The target is an (S)-ureidoglycine aminohydrolase cupin domain-containing protein from Actinomycetota.

Target sequence: MTKTPKAITTDVASLRDRMAPDPEQPSGVAGPWRYASLVDDPFEAGIWEAPVDSWREDGYPVDEFIVIIAGHLRLIEDDGTVLDLHAGDLGFVPQGWAGIWEVVEPVRKAYVVTT

Starting minibinder: MKKFHLEDLKGGSAEDLRRFIEELVDELVENGDISKKGRKEYLAAAWILVGLALTFTDVEDTDFTAEVERLAAEALRE

Predicted starting complex, target first:
């Protein structure tokens, strides 16, 4: 039997208390990025927050599902194609993606990542 | 990339959400966007994401949220 994801929706208060600085924040960005991981087996899932910020991604290391809870997140493809995600929008970022992440308005997102 | 709005589901049913999630994952598989994991694992990932998002939004319909969790558990059992 393989491991299965667990339901995590009933632990909201504990999650809010656990938001901490994101150690993967690159140097030179405005920061601070914050996150709380709820589940890391078989997938990592959690909440992530960032202020107005922008950074380049040269090859995203994971597949990521995203739902924006608040704010405005923008993905800019190398060919100029733009995807704008506002509260309630779901996006998928495939492994290997390259482009620019832009937080247009302070953002909170739910995420699930896998490789 | 595919986009939908959670606010459109506040008046809908959990069955409508289930159908959307399954269609989304099936499309990602068919297009080759999902590289290493099978359909079942990506369905589980999508359901976890939706559950997280609903918990962190101002959704007060606890019956809807409970039905979403029930459907997620059903999908994970196979």
């Amino acid at each position: 039997m393989t491991k299965t994801p667990k339901a995590i929706t009933t632990d909201v208060a504990s999650l809010r208390d656990r938001m901490a600085p994101d150690p993967e924040q690159p140097s030179g960005v405005a920061g601070p990025w914050r996150y709380a991981s709820l589940v890391d087996d078989p997938f990592e899932a959690g909440i992530w927050e960032a202020p107005v910020d922008s950074w380049r991604e040269d090859g995203y290391p994971v597949d990521e599902f995203i739902v924006i809870i608040a704010g405005h997140l923008r993905l800019i493809e190398d060919d100029g194609t733009v995807l704008d995600l506002h509260a309630g929008d779901l996006g998928f970022v495939p492994q290997g993606w390259a482009g620019i992440w832009e937080v247009v308005e302070p953002v909170r997102k739910a995420y699930v990542v896998t490789t | 990339m595919k986009k939908f709005h959670l606010e459109d589901l506040k008046g809908g049913s959990a069955e409508d959400l289930r159908r959307f999630i399954e269609e989304l994952v099936d499309e990602l598989v068919e297009n080759g966007d999902i590289s290493k994991k099978g359909r079942k694992e990506y369905l589980a990932a999508a359901w976890i994401l939706v559950g997280l998002a609903l918990t962190f939004t101002d959704v007060e319909d606890t019956d809807f949220t409970a039905e979403v969790e029930r459907l997620a558990a059903e999908a994970l059992r196979e």

All structures and outcomes here are computed predictions, and none has been confirmed by experiment.

Q: Is the M1V/E7W/L49Y variant expected to keep, gain or lose binding to the target?

A: It is likely to lose binding. These mutations alter two loop residues and put an aromatic ring in the binder's helix 2. Neither design docks reliably, so contacts cannot explain the drop. The starting design stays.

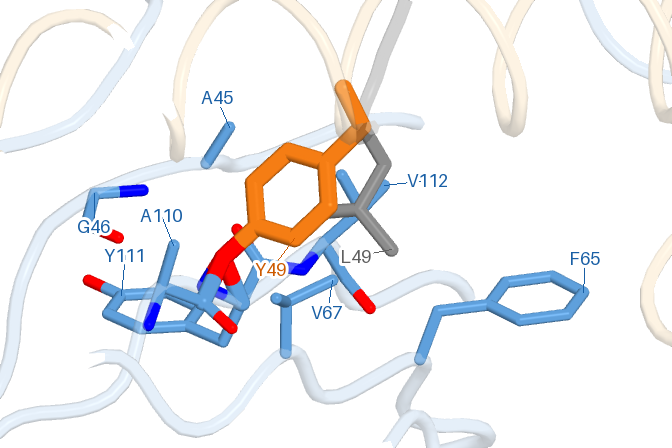
L49Y near target Phe65, Val67 and Val112, with the old binder overlaid on the variant's pose (old side chain gray, new orange, target residues blue). In every panel, a dashed line is a polar contact in that particular model; the text goes by what most predictions agree on, which may be fewer bonds.

Q: If K2F/K37A/A53V were the only difference from the best design so far, would predicted binding remain the same?

A: Yes, roughly. Removing charges from the binder's opening loop and helix 2 while enlarging Ala53 leaves the pose uncertain. The mutations are not kept.

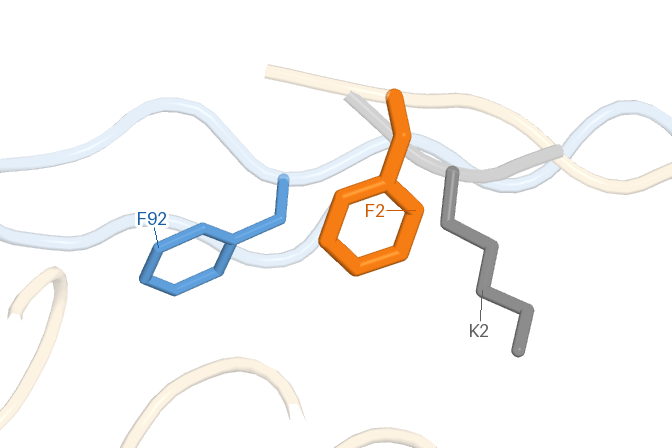
K2F beside target Phe92.

Q: What is the expected affinity change for M1D/K3R/L49Y?

A: A decrease, again without a reliable pose. Both losing variants carry binder Tyr49, which makes it a suspect, though it never appears alone. The starting design stays.

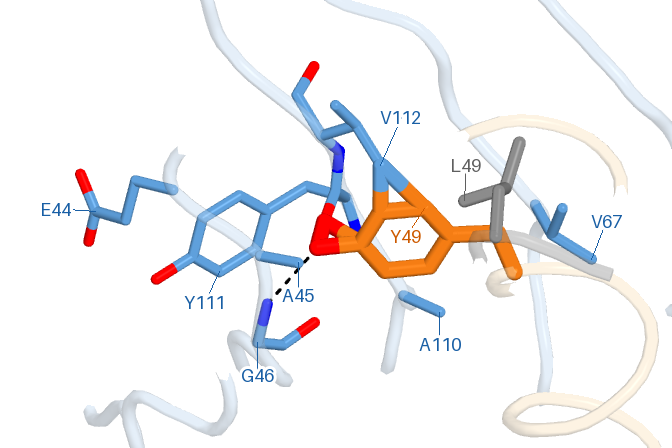
L49Y near target Ala45, Val67 and Val112.

Q: Is D33M/L49V/F56E likely to keep, gain or lose binding?

A: It is likely to gain a great deal, and becomes the best design so far. A defined pose emerges. Binder Val49 in helix 2 rests on target strand residues Phe65, Ile66, Val67, Ala110, Tyr111 and Val112, a hydrophobic surface that may suit a compact side chain. Along the same helix, Glu56 forms salt bridges with target Arg16 and Arg108, which phenylalanine cannot do. Binder Met33, in a loop, makes no consistent contact. Credit belongs to the mutations jointly.

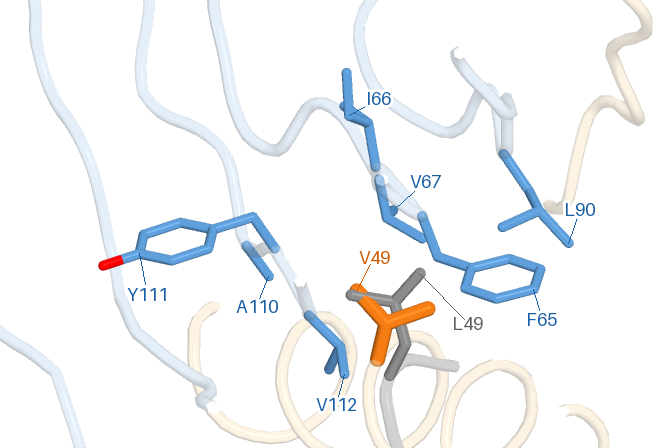
L49V among target Phe65, Val67 and Val112, with the old binder overlaid on the variant's pose.

Q: With L6M/A46K/E69Q as the only difference, would predicted binding remain the same?

A: No, it would fall sharply, and the variant is dropped. Its pose is uncertain. Binder Leu6 had packed on target Val67 and Gly88, Ala46 had met target Phe65, and Glu69 had only grazed the target. A long, charged lysine against Phe65 is a plausible cause.

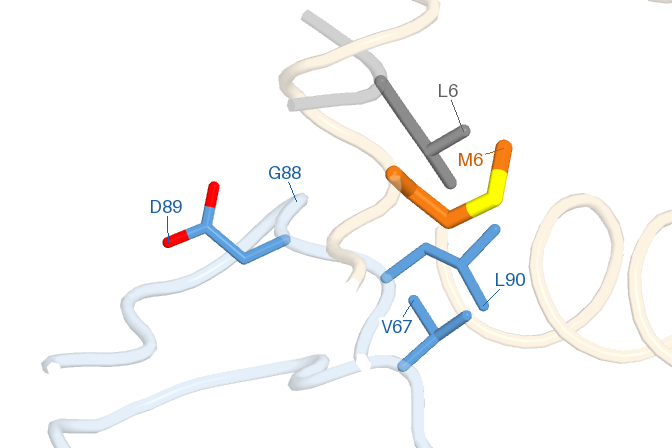
L6M near target Val67 and Gly88, with the variant overlaid on the earlier pose.

Q: What affinity change is expected for L28G/V49R/A72Q?

A: A large decrease, with no dependable pose, so the step is rejected. Glycine removes the helix 1 side chain that covered target Phe65 and Phe92, arginine brings charge to the hydrophobic site of binder Val49, and glutamine enlarges a residue touching target Thr10. Any of these could contribute.

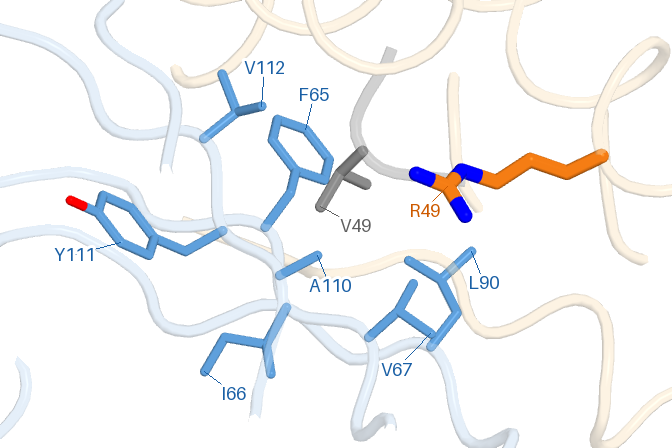
V49R near target Phe65, Val67 and Val112, with the variant overlaid on the earlier pose.

Q: Should E7S/A44L/I48K be expected to keep, gain or lose binding?

A: It is likely to lose heavily and is set aside. Docking becomes unreliable. Binder Glu7 and Ala44 had little or no target contact, whereas Ile48 in helix 2 lay against target Val112. Lysine may be a poor match for that nonpolar neighbor.

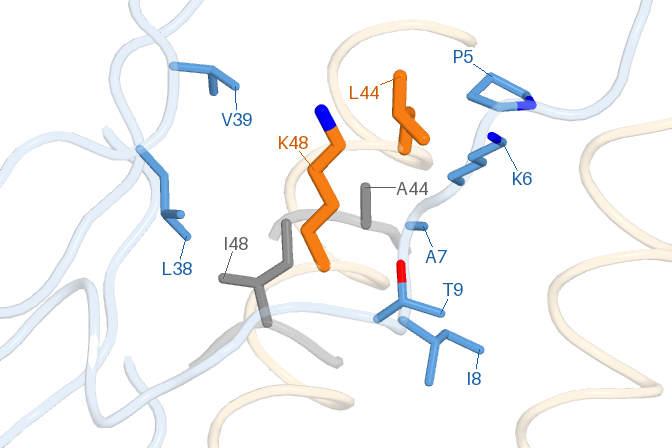
I48K and A44L near target Ile8, Leu38 and Val39.

Q: If only L6Y/A45E/I48W differed, would predicted binding hold steady?

A: No, it would drop steeply, and the best design so far stays. The pose is no longer defined. Binder Ala45 had nestled against target Phe43, Phe65 and Val112, where glutamate would probably bury a charge. The new rings at binder positions 6 and 48 may also crowd their sites.

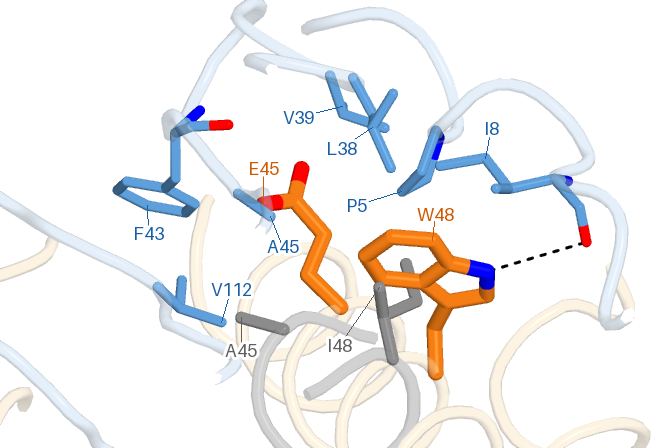
I48W and A45E near target Ile8, Phe43 and Val112.

Q: What is the expected affinity change for Y42K/A45G/G51F?

A: An increase, and these helix 2 mutations are carried forward. Binder Tyr42 had hydrogen-bonded to target Asp63. Lys42 forms a salt bridge there, still packs on Phe65 and adds a hydrogen bond to Thr114. Binder Phe51 reaches target helix residues Val12, Ala13 and Leu15, where glycine only brushed Val12. Gly45 gives up most of alanine's packing. Charge pairing and the added ring may outweigh that loss.

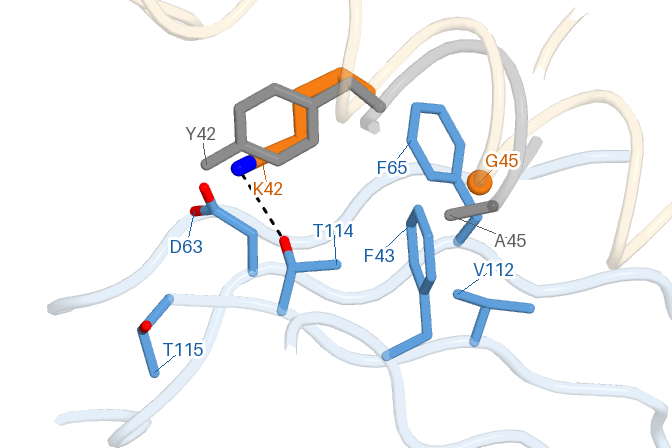
Y42K and A45G near target Phe43, Asp63, Phe65 and Thr114.

Q: Is L6I/T55E/T65K expected to keep, gain or lose binding?

A: It is likely to keep about the same binding, and is not adopted. Binder Ile6 packs less widely than leucine but retains target Val67 and the backbone hydrogen bond to Gly88. Glu55 only skims target Arg16, losing the earlier backbone hydrogen bond, and binder position 65 has no consistent contact either way.

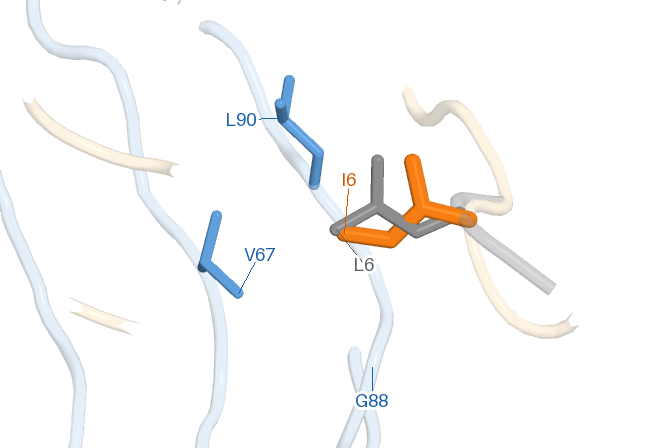
L6I beside target Val67, Gly88 and Leu90.

Q: Were V49A/A72I/L76E the only difference, would predicted binding be unchanged?

A: No, it would decrease greatly, so the variant is discarded. No reliable pose remains. Alanine may underfill the site of binder Val49. In helix 3, Ile72 adds bulk beside target Val12, and Glu76 puts charge where leucine met target Ile8 and Phe43.

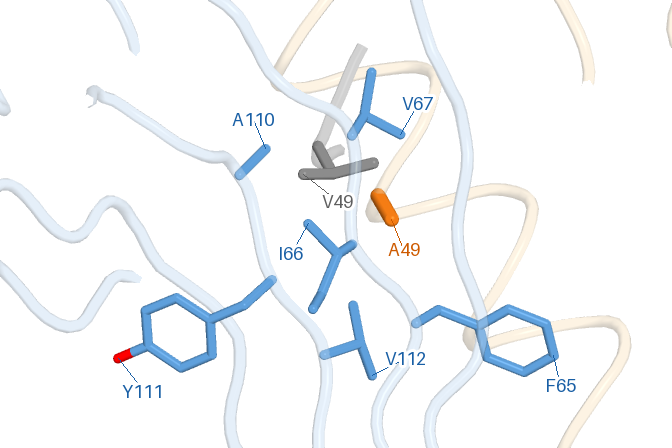
V49A near target Phe65, Val67 and Val112.

Q: How is affinity expected to change with K2W/E56I/E69F?

A: A large decrease, and the step is rejected. Binder Ile56 still packs on target Ile47 and Ile69 but cannot pair with Arg16 or Arg108. Phe69 loses glutamate's hydrogen bond to the target Ala13 backbone, while Trp2 preserves the backbone bond to target Phe92. The missing polar interactions are a likely explanation.

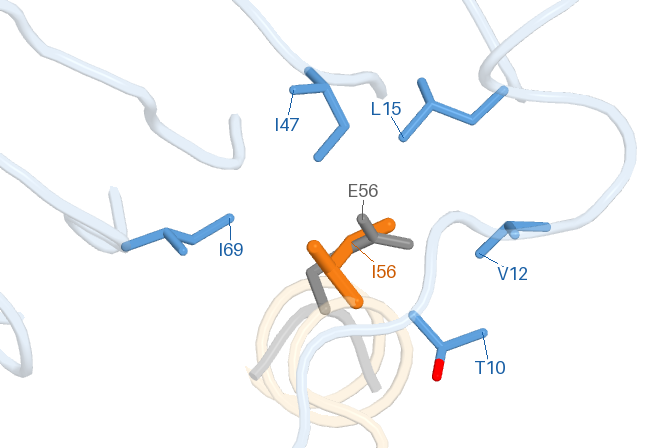
E56I near target Ile47 and Ile69, with the old binder overlaid on the variant's pose.

Q: Is K2T/L28N/G45T likely to keep, gain or lose binding?

A: It is likely to lose binding and is not kept. Binder Thr2 lacks the backbone hydrogen bond to target Phe92, and polar Asn28 retains Phe92 but loses Phe65. Thr45 gains packing on target Phe43, Val112 and Thr114, apparently without compensating.

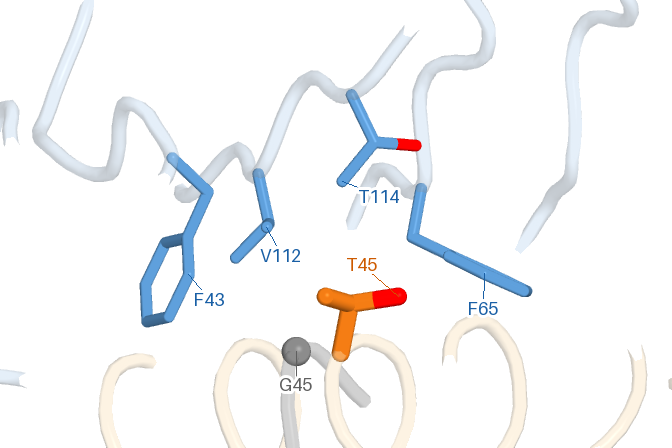
G45T among target Phe43, Val112 and Thr114.

Q: With only I34L/E69N/L76R changed, would predicted binding stay the same?

A: No, it would fall a long way, and the best design so far stands. The pose becomes uncertain. Binder Ile34, in a loop, had touched target Phe92, and Asn69 may be too short for glutamate's hydrogen bond. Arg76 again replaces a hydrophobic contact with charge, though neither loss involving this position isolates it.

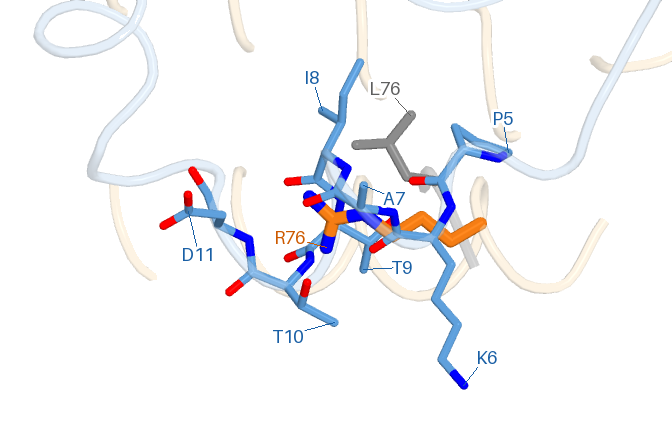
L76R near target Pro5, Lys6 and Ile8, with the variant overlaid on the earlier pose.

Q: What is the expected affinity change for H5K/A44F/V49M?

A: A large decrease, without dependable docking, so it is dropped. Binder His5 had hydrogen-bonded to target Asp89, and Ala44 had touched target Phe43, where a ring may not fit. Met49 is hydrophobic but longer than valine, hinting that shape matters there too.

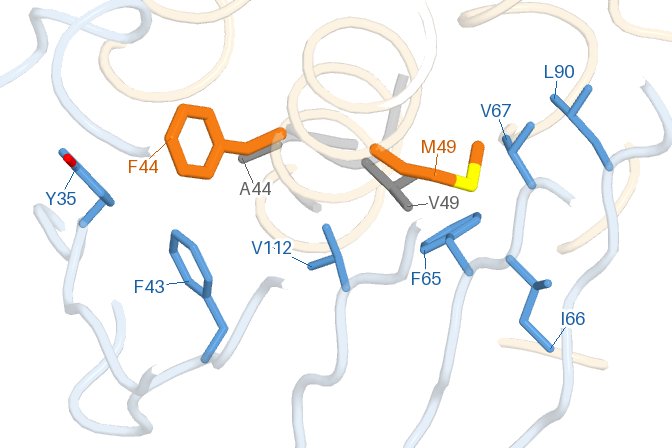
V49M and A44F near target Phe43, Phe65 and Val67.

Q: Is K42Y/F51A/E56F expected to keep, gain or lose binding?

A: It is likely to lose substantially and is rejected. Binder Tyr42 trades the salt bridge with target Asp63 for a hydrogen bond, and Ala51 loses hold of the target helix. Phe56 packs on target Val12, Leu15, Ile47 and Ile69 but forfeits the arginine salt bridges. Nonpolar packing seems a poor substitute for charge pairing here.

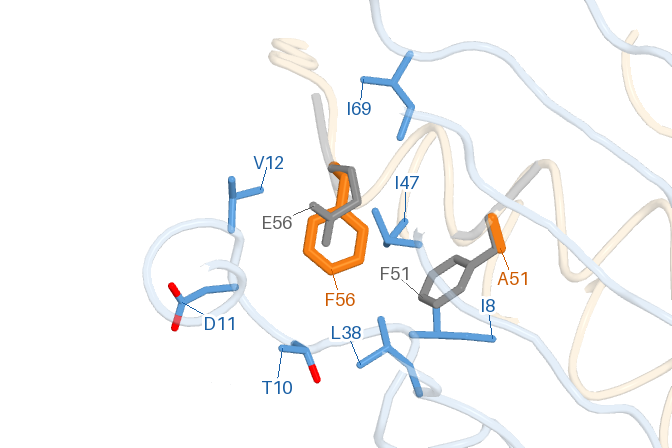
E56F and F51A near target Val12, Ile47 and Ile69, with the old binder overlaid on the variant's pose.

Q: If L6I/G38D/W47A were the only difference, would predicted binding remain the same?

A: No, it would increase, and the mutations are kept. Binder Ile6 holds target Val67 and Gly88 but releases Leu90. Helix 2 positions 38 and 47 make no consistent target contact before or after. Elsewhere, binder His5 gains a hydrogen bond to the target Ala87 backbone, and Leu24 reaches target Phe65. The mutated residues' own contacts do not explain the gain, which may be indirect.

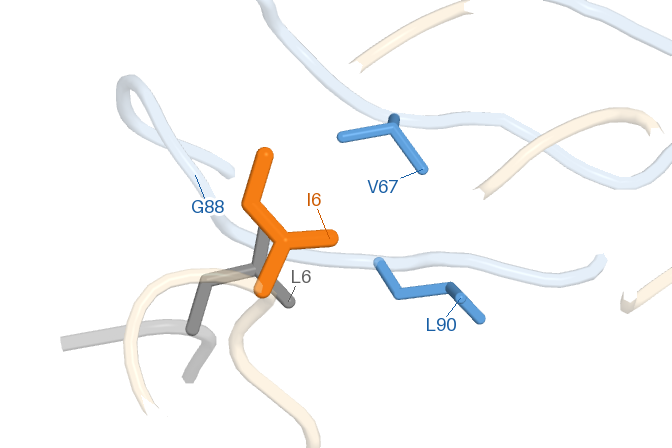
L6I beside target Val67, Gly88 and Leu90.

This design is the best overall, with a confidently modelled interface and far better predicted binding than the start. It carries L6I/D33M/G38D/Y42K/A45G/W47A/L49V/G51F/F56E.

Final sequence: MKKFHIEDLKGGSAEDLRRFIEELVDELVENGMISKKDRKEKLAGAAIVVFLALTETDVEDTDFTAEVERLAAEALRE

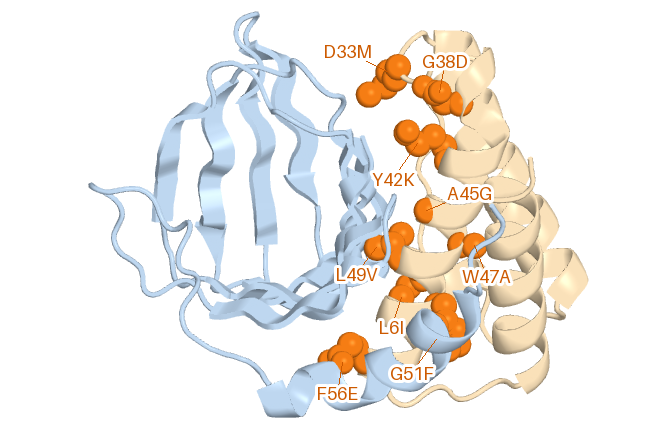
The final complex, with the target pale blue, the binder pale orange and side chains that differ from the start as orange spheres.

The predictions favor a binder that covers the target's hydrophobic strands and pairs with the charges around them. Binder helix 2 does much of this, with compact Val49 over target Phe65, Val67 and Val112, hydrophobic Ile48 and Leu52 alongside, and small residues at 44 to 46. Positive Lys42 meets target Asp63, negative Glu56 meets target Arg16 and Arg108, and aromatic Phe51 lies on the target helix at Val12. Binder Leu24, Leu28, Met33 and Ile34 together cover target Phe65 and Phe92. The opening loop's backbone bonds to target Gly88 and Leu90, while binder Glu69 hydrogen-bonds to target Thr9.

Since mutations always came in groups, the cautions are inferences. The predictions disfavor charge at binder positions 45, 46, 48, 49 and 76, anything larger or smaller than valine at 49, loss of the hydrophobic side chain at 28, and a nonpolar replacement for Glu56.